# Fitting a two-helix minibinder to an OmdA domain protein

A phenylalanine stands out on the helical face of the target, an OmdA domain containing protein from Actinomycetes. Aliphatic side chains and a glutamate surround it, and a proline-rich loop lies beyond. The binder is an 87-residue miniprotein. All structures and outcomes here are computed predictions, untested by experiment.

Target sequence: MNRIEFITCADAAEWTAWLAANHDDAGEVWVRIAKKGAPEPSVTITETLDGALCYGWIDSHRRAYDADHYLQRYSPRRPRSPWSRLNIAKAAALIAAGRMRTAGFAAIEQAVTTGSWTGPAPAMPGSTDDHTESLAGDSRAIPG

Starting binder: GKTREEKEKDFEKAQKEYRETKKLFGEENKKLDKELKKLLRAVRADPGKATKKVRERMAEIALALLNMMNTLSDMYENLKKMLKELQ

Computed backbone of the complex, before any changes:
Amino acid sequence: MNRIEFITCADAAEWTAWLAANHDDAGEVWVRIAKKGAPEPSVTITETLDGALCYGWIDSHRRAYDADHYLQRYSPRRPRSPWSRLNIAKAAALIAAGRMRTAGFAAIEQAVTTGSWTGPAPAMPGSTDDHTESLAGDSRAIPG
Amino acid sequence: GKTREEKEKDFEKAQKEYRETKKLFGEENKKLDKELKKLLRAVRADPGKATKKVRERMAEIALALLNMMNTLSDMYENLKKMLKELQ
């Protein structure tokens, strides 16, 4: 049985150091994160997402590991991956705080250029094409 | 309570307001995206340009875009509620 290779980080500083050294070369990483109440602390889920965003990375799959831990996957953001409203708010705070790195700024620039930064506005309810419409003017069929 | 005809008129009015707001925010979104892109390109070309003032402006633009999305989402959820009441 193949097991998922993962890293451990005691805190946000160790996670940031891993990203600084590896963000250009690694295709993914799984981080083992301590659950609430675990006897030993680790970098937190909030800290791993904040660090990832600073380097243009994003969270994805999560896997069970043991009673005290889970594994969280991080990888470089794909060029056309839409940004969630939560991640836009986090990025704004990270930018204002001076924490955003060159790779993070590059990911935001790419998202703005491709129209994936804000995502489309929701379509009219009850339409056969209930897709969100881009705030940049992407139109969808709406009822009445 | 309102009659079905009154509910239908209210729904049509809300639909019109949603369409008009989407159009207005789409125009503002284009303007703000253009400014944000310009700032991001400047910082990429010269990291020393990521001054506190520039960072604050980039964050302000990101939050303005987010606030417009939140407003449209709230209007959309209201339309969903109104449509359900017409069922």
């Amino acid at each position: 049985m193949n097991r998922i290779e993962f890293i451990t980080c005691a805190d946000a500083a160790e996670w940031t150091a891993w990203l600084a050294a590896n963000h250009d070369d690694a295709g993914e990483v799984w981080v083992r994160i301590a659950k609430k109440g675990a006897p030993e602390p680790s970098v937190t889920i909030t800290e791993t997402l904040d660090g990832a965003l600073c380097y243009g990375w994003i969270d994805s799959h999560r896997r069970a590991y043991d009673a005290d831990h889970y594994l969280q996957r991080y990888s470089p953001r794909r060029p056309r991956s839409p940004w969630s409203r939560l991640n836009i708010a986090k990025a704004a705070a990270l930018i204002a705080a001076g924490r955003m790195r060159t790779a993070g700024f590059a990911a935001i620039e790419q998202a703005v250029t491709t129209g994936s930064w804000t995502g489309p506005a929701p379509a009219m309810p009850g339409s056969t094409d209930d897709h969100t419409e881009s705030l940049a003017g992407d139109s969808r069929a709406i009822p009445g | 309570g309102k009659t079905r005809e009154e509910k239908e008129k209210d729904f049509e009015k809300a639909q019109k307001e949603y369409r008009e707001t989407k159009k207005l925010f789409g125009e503002e979104n284009k303007k703000l995206d253009k400014e944000l892109k310009k700032l991001l390109r400047a910082v990429r070309a010269d990291p020393g340009k990521a001054t506190k003032k520039v960072r604050e402006r980039m964050a302000e633009i990101a939050l303005a875009l987010l606030n417009m999305m939140n407003t449209l989402s709230d209007m959309y959820e209201n339309l969903k509620k109104m449509l359900k009441e017409l069922q």

That phenylalanine, Phe105, meets both binder helices, which also reach along the target's loop to Met124 and Pro125. Binder residues named here are numbered 83 or lower, and target residues 85 or higher. Each design modifies the incumbent, the best so far, and is compared with it.

## Leu40→Asn and Arg55→Ile

Leu40, on the binder's first helix, rests against target Phe105, Ile108 and Glu109. Arg55, on the second, contacts Ile95 and Gly98 and hydrogen-bonds to the Ile95 backbone. The pair of changes is predicted to be strongly deleterious, and the binder cannot be placed reliably. Burying an amide or losing the hydrogen bond could be responsible.

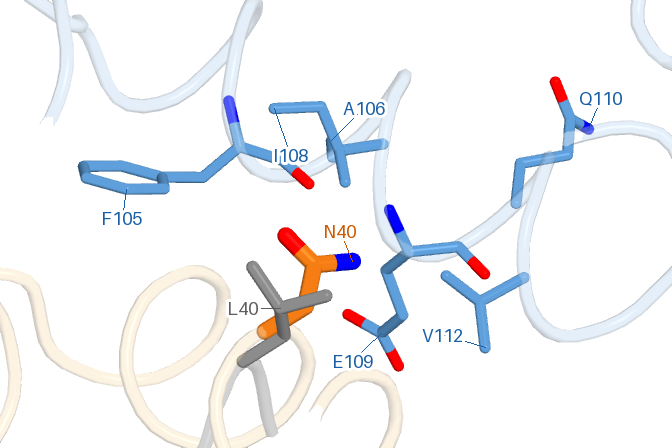
Leu40→Asn is overlaid on the incumbent's pose near target Phe105, Ile108 and Glu109, with the old side chain gray, the new orange and the target blue. Dashes in these pictures mark polar contacts in a single prediction; the description keeps to bonds found in a majority of the models.

## Leu40→Gly, Leu66→Tyr and Leu72→Gly

Leu40 covers the Phe105 patch, Leu66 lies against target Arg85 and Ala89, and Leu72 only grazes Ala121 and Leu135. The prediction is severely deleterious, with no dependable binding geometry. Two glycines probably cost both packing and helix stability, and tyrosine may crowd its site.

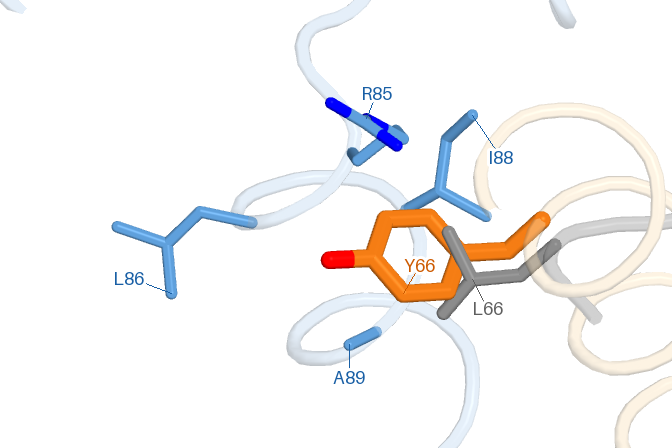
Leu66→Tyr is overlaid on the incumbent's pose beside target Arg85 and Ala89.

## Leu36→Arg, Leu65→Lys and Leu79→Lys

These leucines touch target Val112, Thr118 and Pro125, respectively. Replacing them is predicted to be highly deleterious. No convincing complex emerges, plausibly because three charges would have to shed water along the interface.

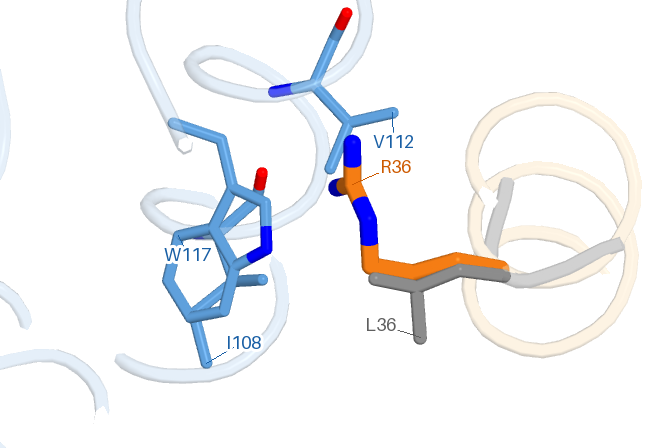
Leu36→Arg is overlaid on the incumbent's pose near target Ile108, Val112 and Trp117.

## Tyr18→Phe and Leu79→Ala

Tyr18 hydrogen-bonds to the target's Pro122 backbone and leans on Met124, while Leu79 meets Pro125. The predicted effect is neutral. Phe18 lies along Pro122, Ala123 and Met124, and Ala79 makes no lasting contact, suggesting that this end tolerates some trimming.

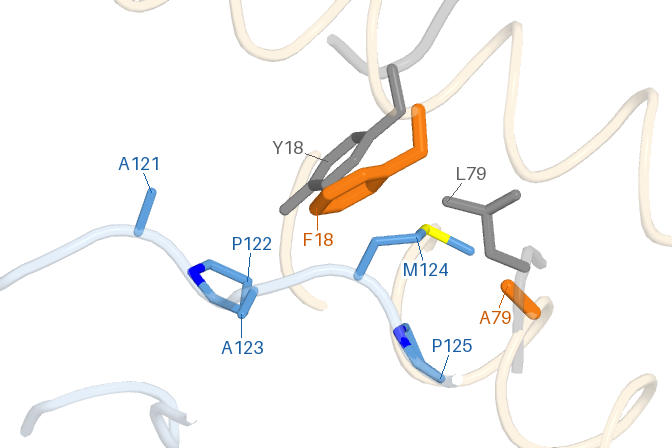
Tyr18→Phe and Leu79→Ala appear with target Ala121 through Pro125.

## Tyr18→Phe

This change alone removes the hydroxyl that bonds to target Pro122. It too is predicted to be neutral. The ring still covers Met124, so the hydrogen bond appears dispensable.

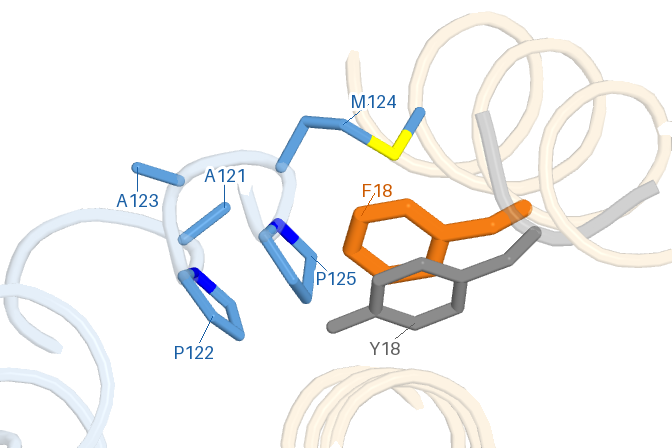
Tyr18→Phe is shown beside target Pro122 and Met124.

## Met58→Leu

Met58 reaches from the second helix to target Ile95 and Phe105. Leucine is predicted to be deleterious. It keeps Ile95 but loses Phe105, probably because the shorter, branched side chain cannot span both.

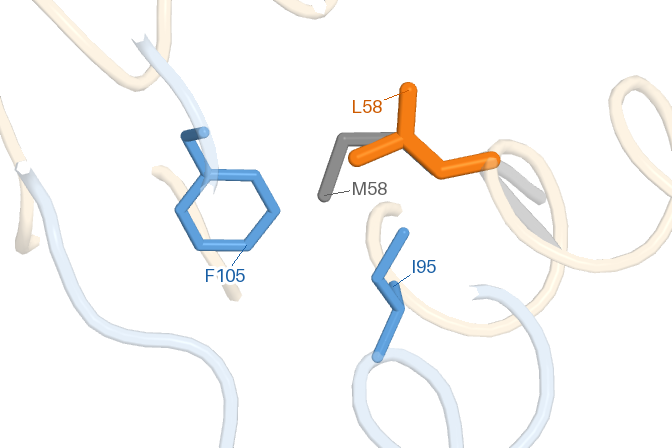
Met58→Leu is shown with target Ile95 and Phe105.

## Leu40→Ile and Ala59→Trp

Leu40 sits on the Phe105 patch, and Ala59 faces target Ala92. Together the changes are predicted to be beneficial, and this design becomes the incumbent. Ile40 keeps leucine's partners, Trp59 extends to Ala96, and binder Arg44 settles against Phe105 and Ala106. Broader nonpolar coverage may explain the gain, though neither change is isolated.

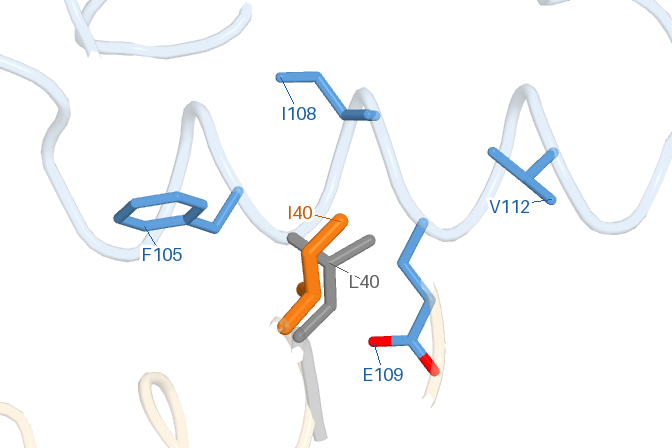
Leu40→Ile appears against target Phe105, Ile108 and Glu109.

## Met58→Ile

In the new incumbent, Met58 still bridges target Ile95 and Phe105. The prediction for isoleucine is strongly deleterious. Like leucine, it retains only Ile95, supporting the idea that methionine's reach matters.

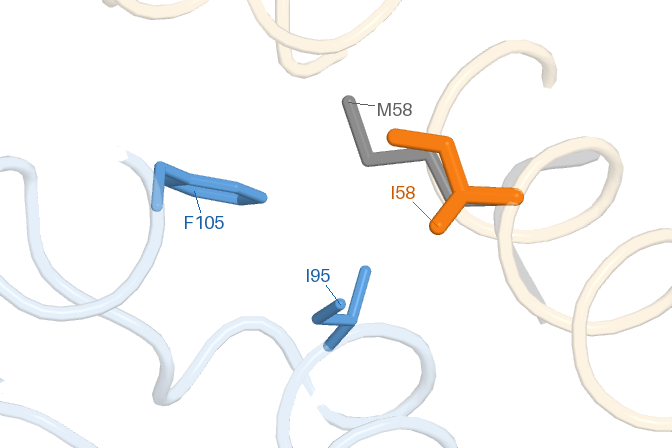
Met58→Ile is shown with target Ile95 and Phe105.

## Arg41→His, Arg55→Tyr and Ser73→Asp

Arg41 forms a salt bridge with target Glu109, Arg55 bonds to the Ile95 and Ala96 backbone, and Ser73 brushes Arg85. This combination is predicted to be severely deleterious. His41 scarcely reaches Glu109, and Tyr55 contacts Ile95, Gly98 and Phe105 without hydrogen bonding. A new salt bridge from Asp73 to Arg85 apparently cannot offset these losses.

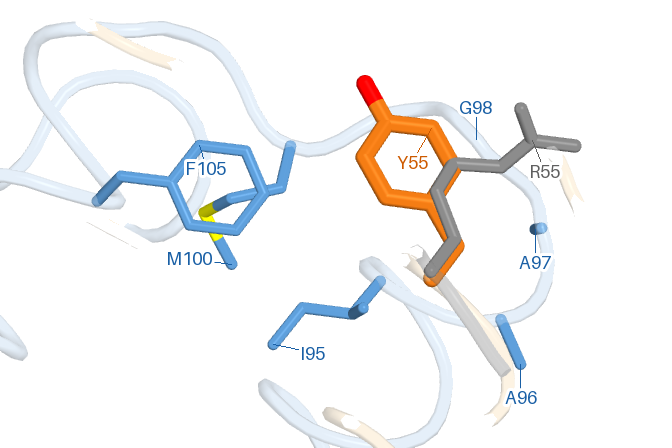
Arg55→Tyr appears among target Ile95, Ala96, Gly98 and Phe105.

## Leu36→Phe, Arg44→Met and Trp59→Ala

Leu36 now touches target Trp117, Arg44 lies over Phe105 and Ala106 while pairing with Glu109, and Trp59 covers Ala92 and Ala96. The predicted effect is beneficial, and all three changes carry forward. Phe36 spans Ile108, Val112 and Trp117, while Met44 contacts Thr102, Phe105 and Ala106. Added hydrophobic packing plausibly outweighs the lost salt bridge. Ala59 still meets both alanines, so those contacts need no indole.

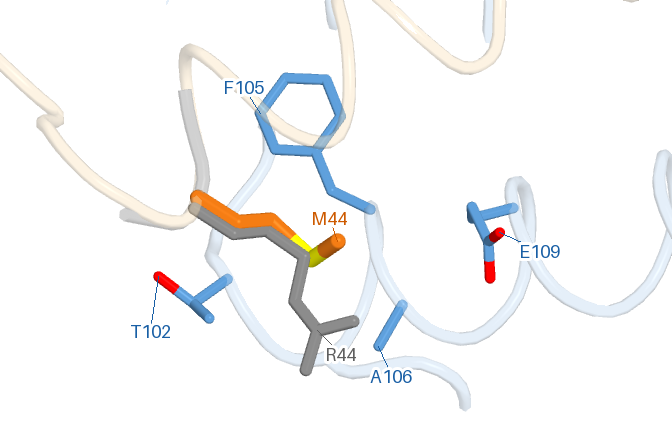
Arg44→Met is shown with target Thr102, Phe105, Ala106 and Glu109.

## Arg41→Trp, Arg55→Lys and Leu66→Lys

Arg41 pairs with target Glu109, Arg55 bonds to the Ala96 backbone, and Leu66 contacts Arg85 and Ile88. These changes are predicted to be highly deleterious, leaving the binder's position uncertain. Tryptophan cannot keep the salt bridge, Lys55 may bond less well, and Lys66 may repel Arg85.

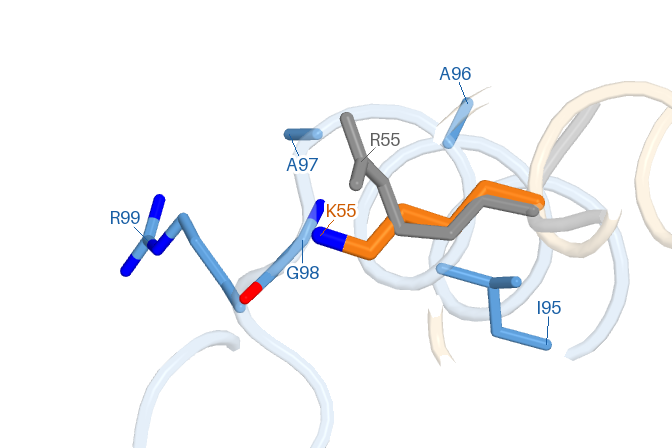
Arg55→Lys is overlaid on the incumbent's pose near target Ile95, Ala96 and Gly98.

## Lys37→Ile, Ile40→Leu and Tyr76→Phe

Lys37 touches target Val112, Ile40 occupies the Phe105 patch, and Tyr76 lies along Pro122, Ala123 and Pro125. The prediction is neutral, so the incumbent stays. All three replacements keep those partners, and Ile37 adds Thr113. Position 40 seems to accept either aliphatic isomer.

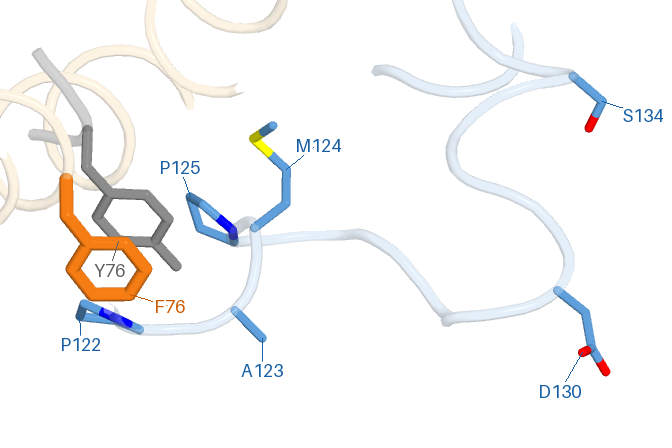
Tyr76→Phe appears beside target Pro122, Ala123 and Pro125.

## Met44→Tyr, Arg55→Gln and Tyr76→Phe

Met44 covers target Thr102, Phe105 and Ala106, Arg55 engages Ile95, Ala96 and Gly98, and Tyr76 rests on the loop. A strongly deleterious effect is predicted. Tyr44 loses Phe105, Gln55 makes only a hydrogen bond to the Gly98 backbone, and binder Met58 leaves Ile95. Phe76 keeps both prolines and is tolerated in the preceding design, so suspicion falls on the other two changes.

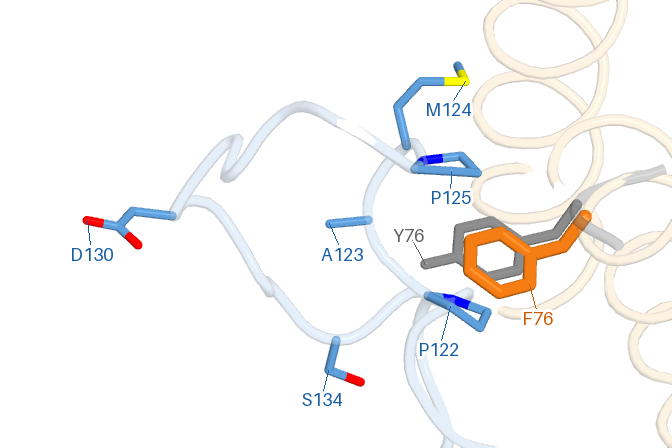
Tyr76→Phe is shown with target Pro122 through Pro125.

## Leu65→Gln

Leu65, midway along the second helix, rests against target Trp117. Glutamine is predicted to be beneficial and joins the incumbent. It hydrogen-bonds to Trp117 and contacts Thr118, while binder Met69 gains Arg85 and Ile88. An amide probably suits this partly polar stretch of loop better than a hydrocarbon does.

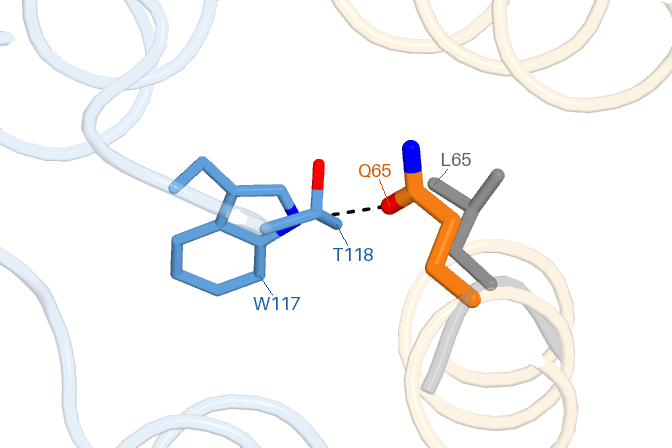
Leu65→Gln appears beside target Trp117 and Thr118.

## Asp10→Glu, Gln15→Lys and Asp74→Asn

Gln15 touches target Met124, whereas neither aspartate has a persistent target partner. The set is predicted to be neutral and is not kept. Lys15 preserves the Met124 contact, presumably through its methylenes, and the other two remain off the interface.

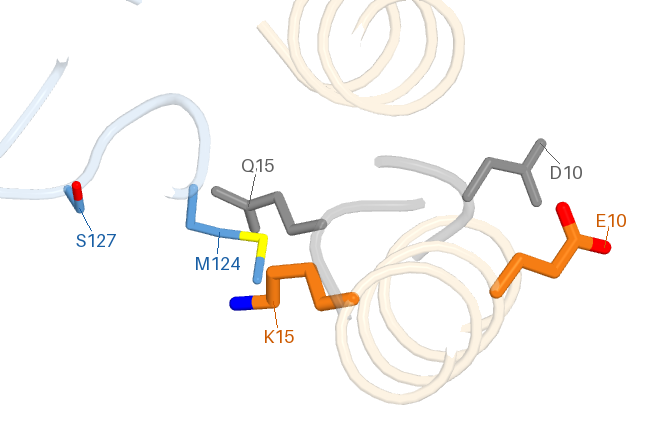
Gln15→Lys and Asp10→Glu are shown with target Met124 and Ser127.

## Asn29→Gln

Asn29, on the first helix, only skims target Thr118. Lengthening it is neutral in the prediction, leaving the incumbent unchanged. Gln29 meets Thr118 more fully while binder Leu83 loses Pro125; both shifts may be minor.

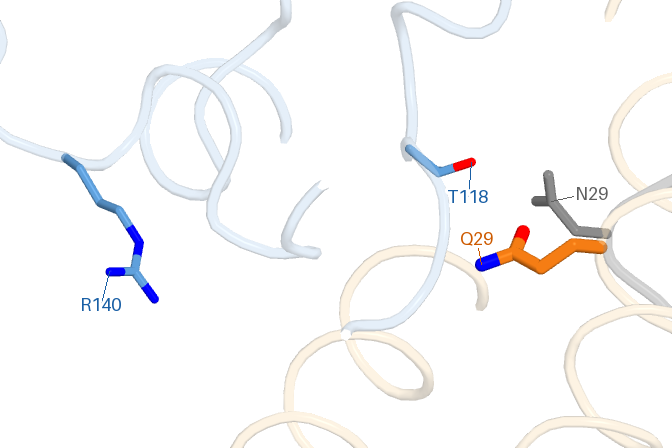
Asn29→Gln appears with target Thr118 and Arg140.

## Tyr76→Val

Tyr76 lies against target Pro122 and Pro125. Valine is predicted to be neutral, and tyrosine stays. The smaller side chain still reaches both prolines, suggesting that the ring is unnecessary.

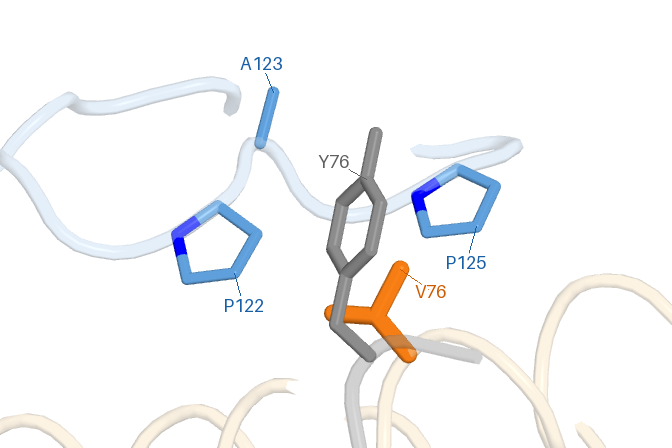
Tyr76→Val is shown beside target Pro122, Ala123 and Pro125.

## What the target asks of a binder

The best design overall carries Leu36→Phe, Leu40→Ile, Arg44→Met and Leu65→Gln. Together these are predicted to be strongly beneficial relative to the start, and the interface is modelled with confidence.

Final binder: GKTREEKEKDFEKAQKEYRETKKLFGEENKKLDKEFKKLIRAVMADPGKATKKVRERMAEIALAQLNMMNTLSDMYENLKKMLKELQ

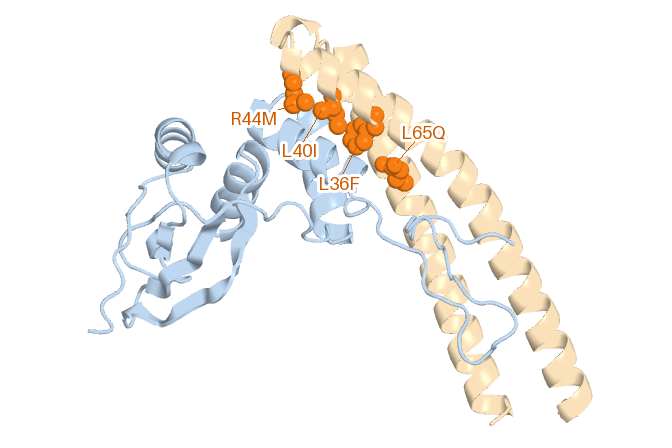
The final complex shows the target in pale blue, the binder in pale orange and side chains that differ from the start as orange spheres.

The predictions favor a hydrophobic surface over target Phe105 and its neighbors: isoleucine or leucine at binder position 40, methionine at 58, and phenylalanine at 36 together with methionine at 44. At the border they favor glutamine at 65, bonding to target Trp117. They also support keeping Arg41 opposite Glu109, Arg55 at the backbone around Ala96, and Leu66 against Arg85 and Ala89, although these three are only changed in combinations.

The loop-facing positions 15, 18, 76 and 79 appear more forgiving, and modest nonpolar contact seems enough there. The predictions argue against branched replacements for Met58, and against combinations that put glycine or asparagine at 40, replace Arg55, or swap interface leucines for positive charges.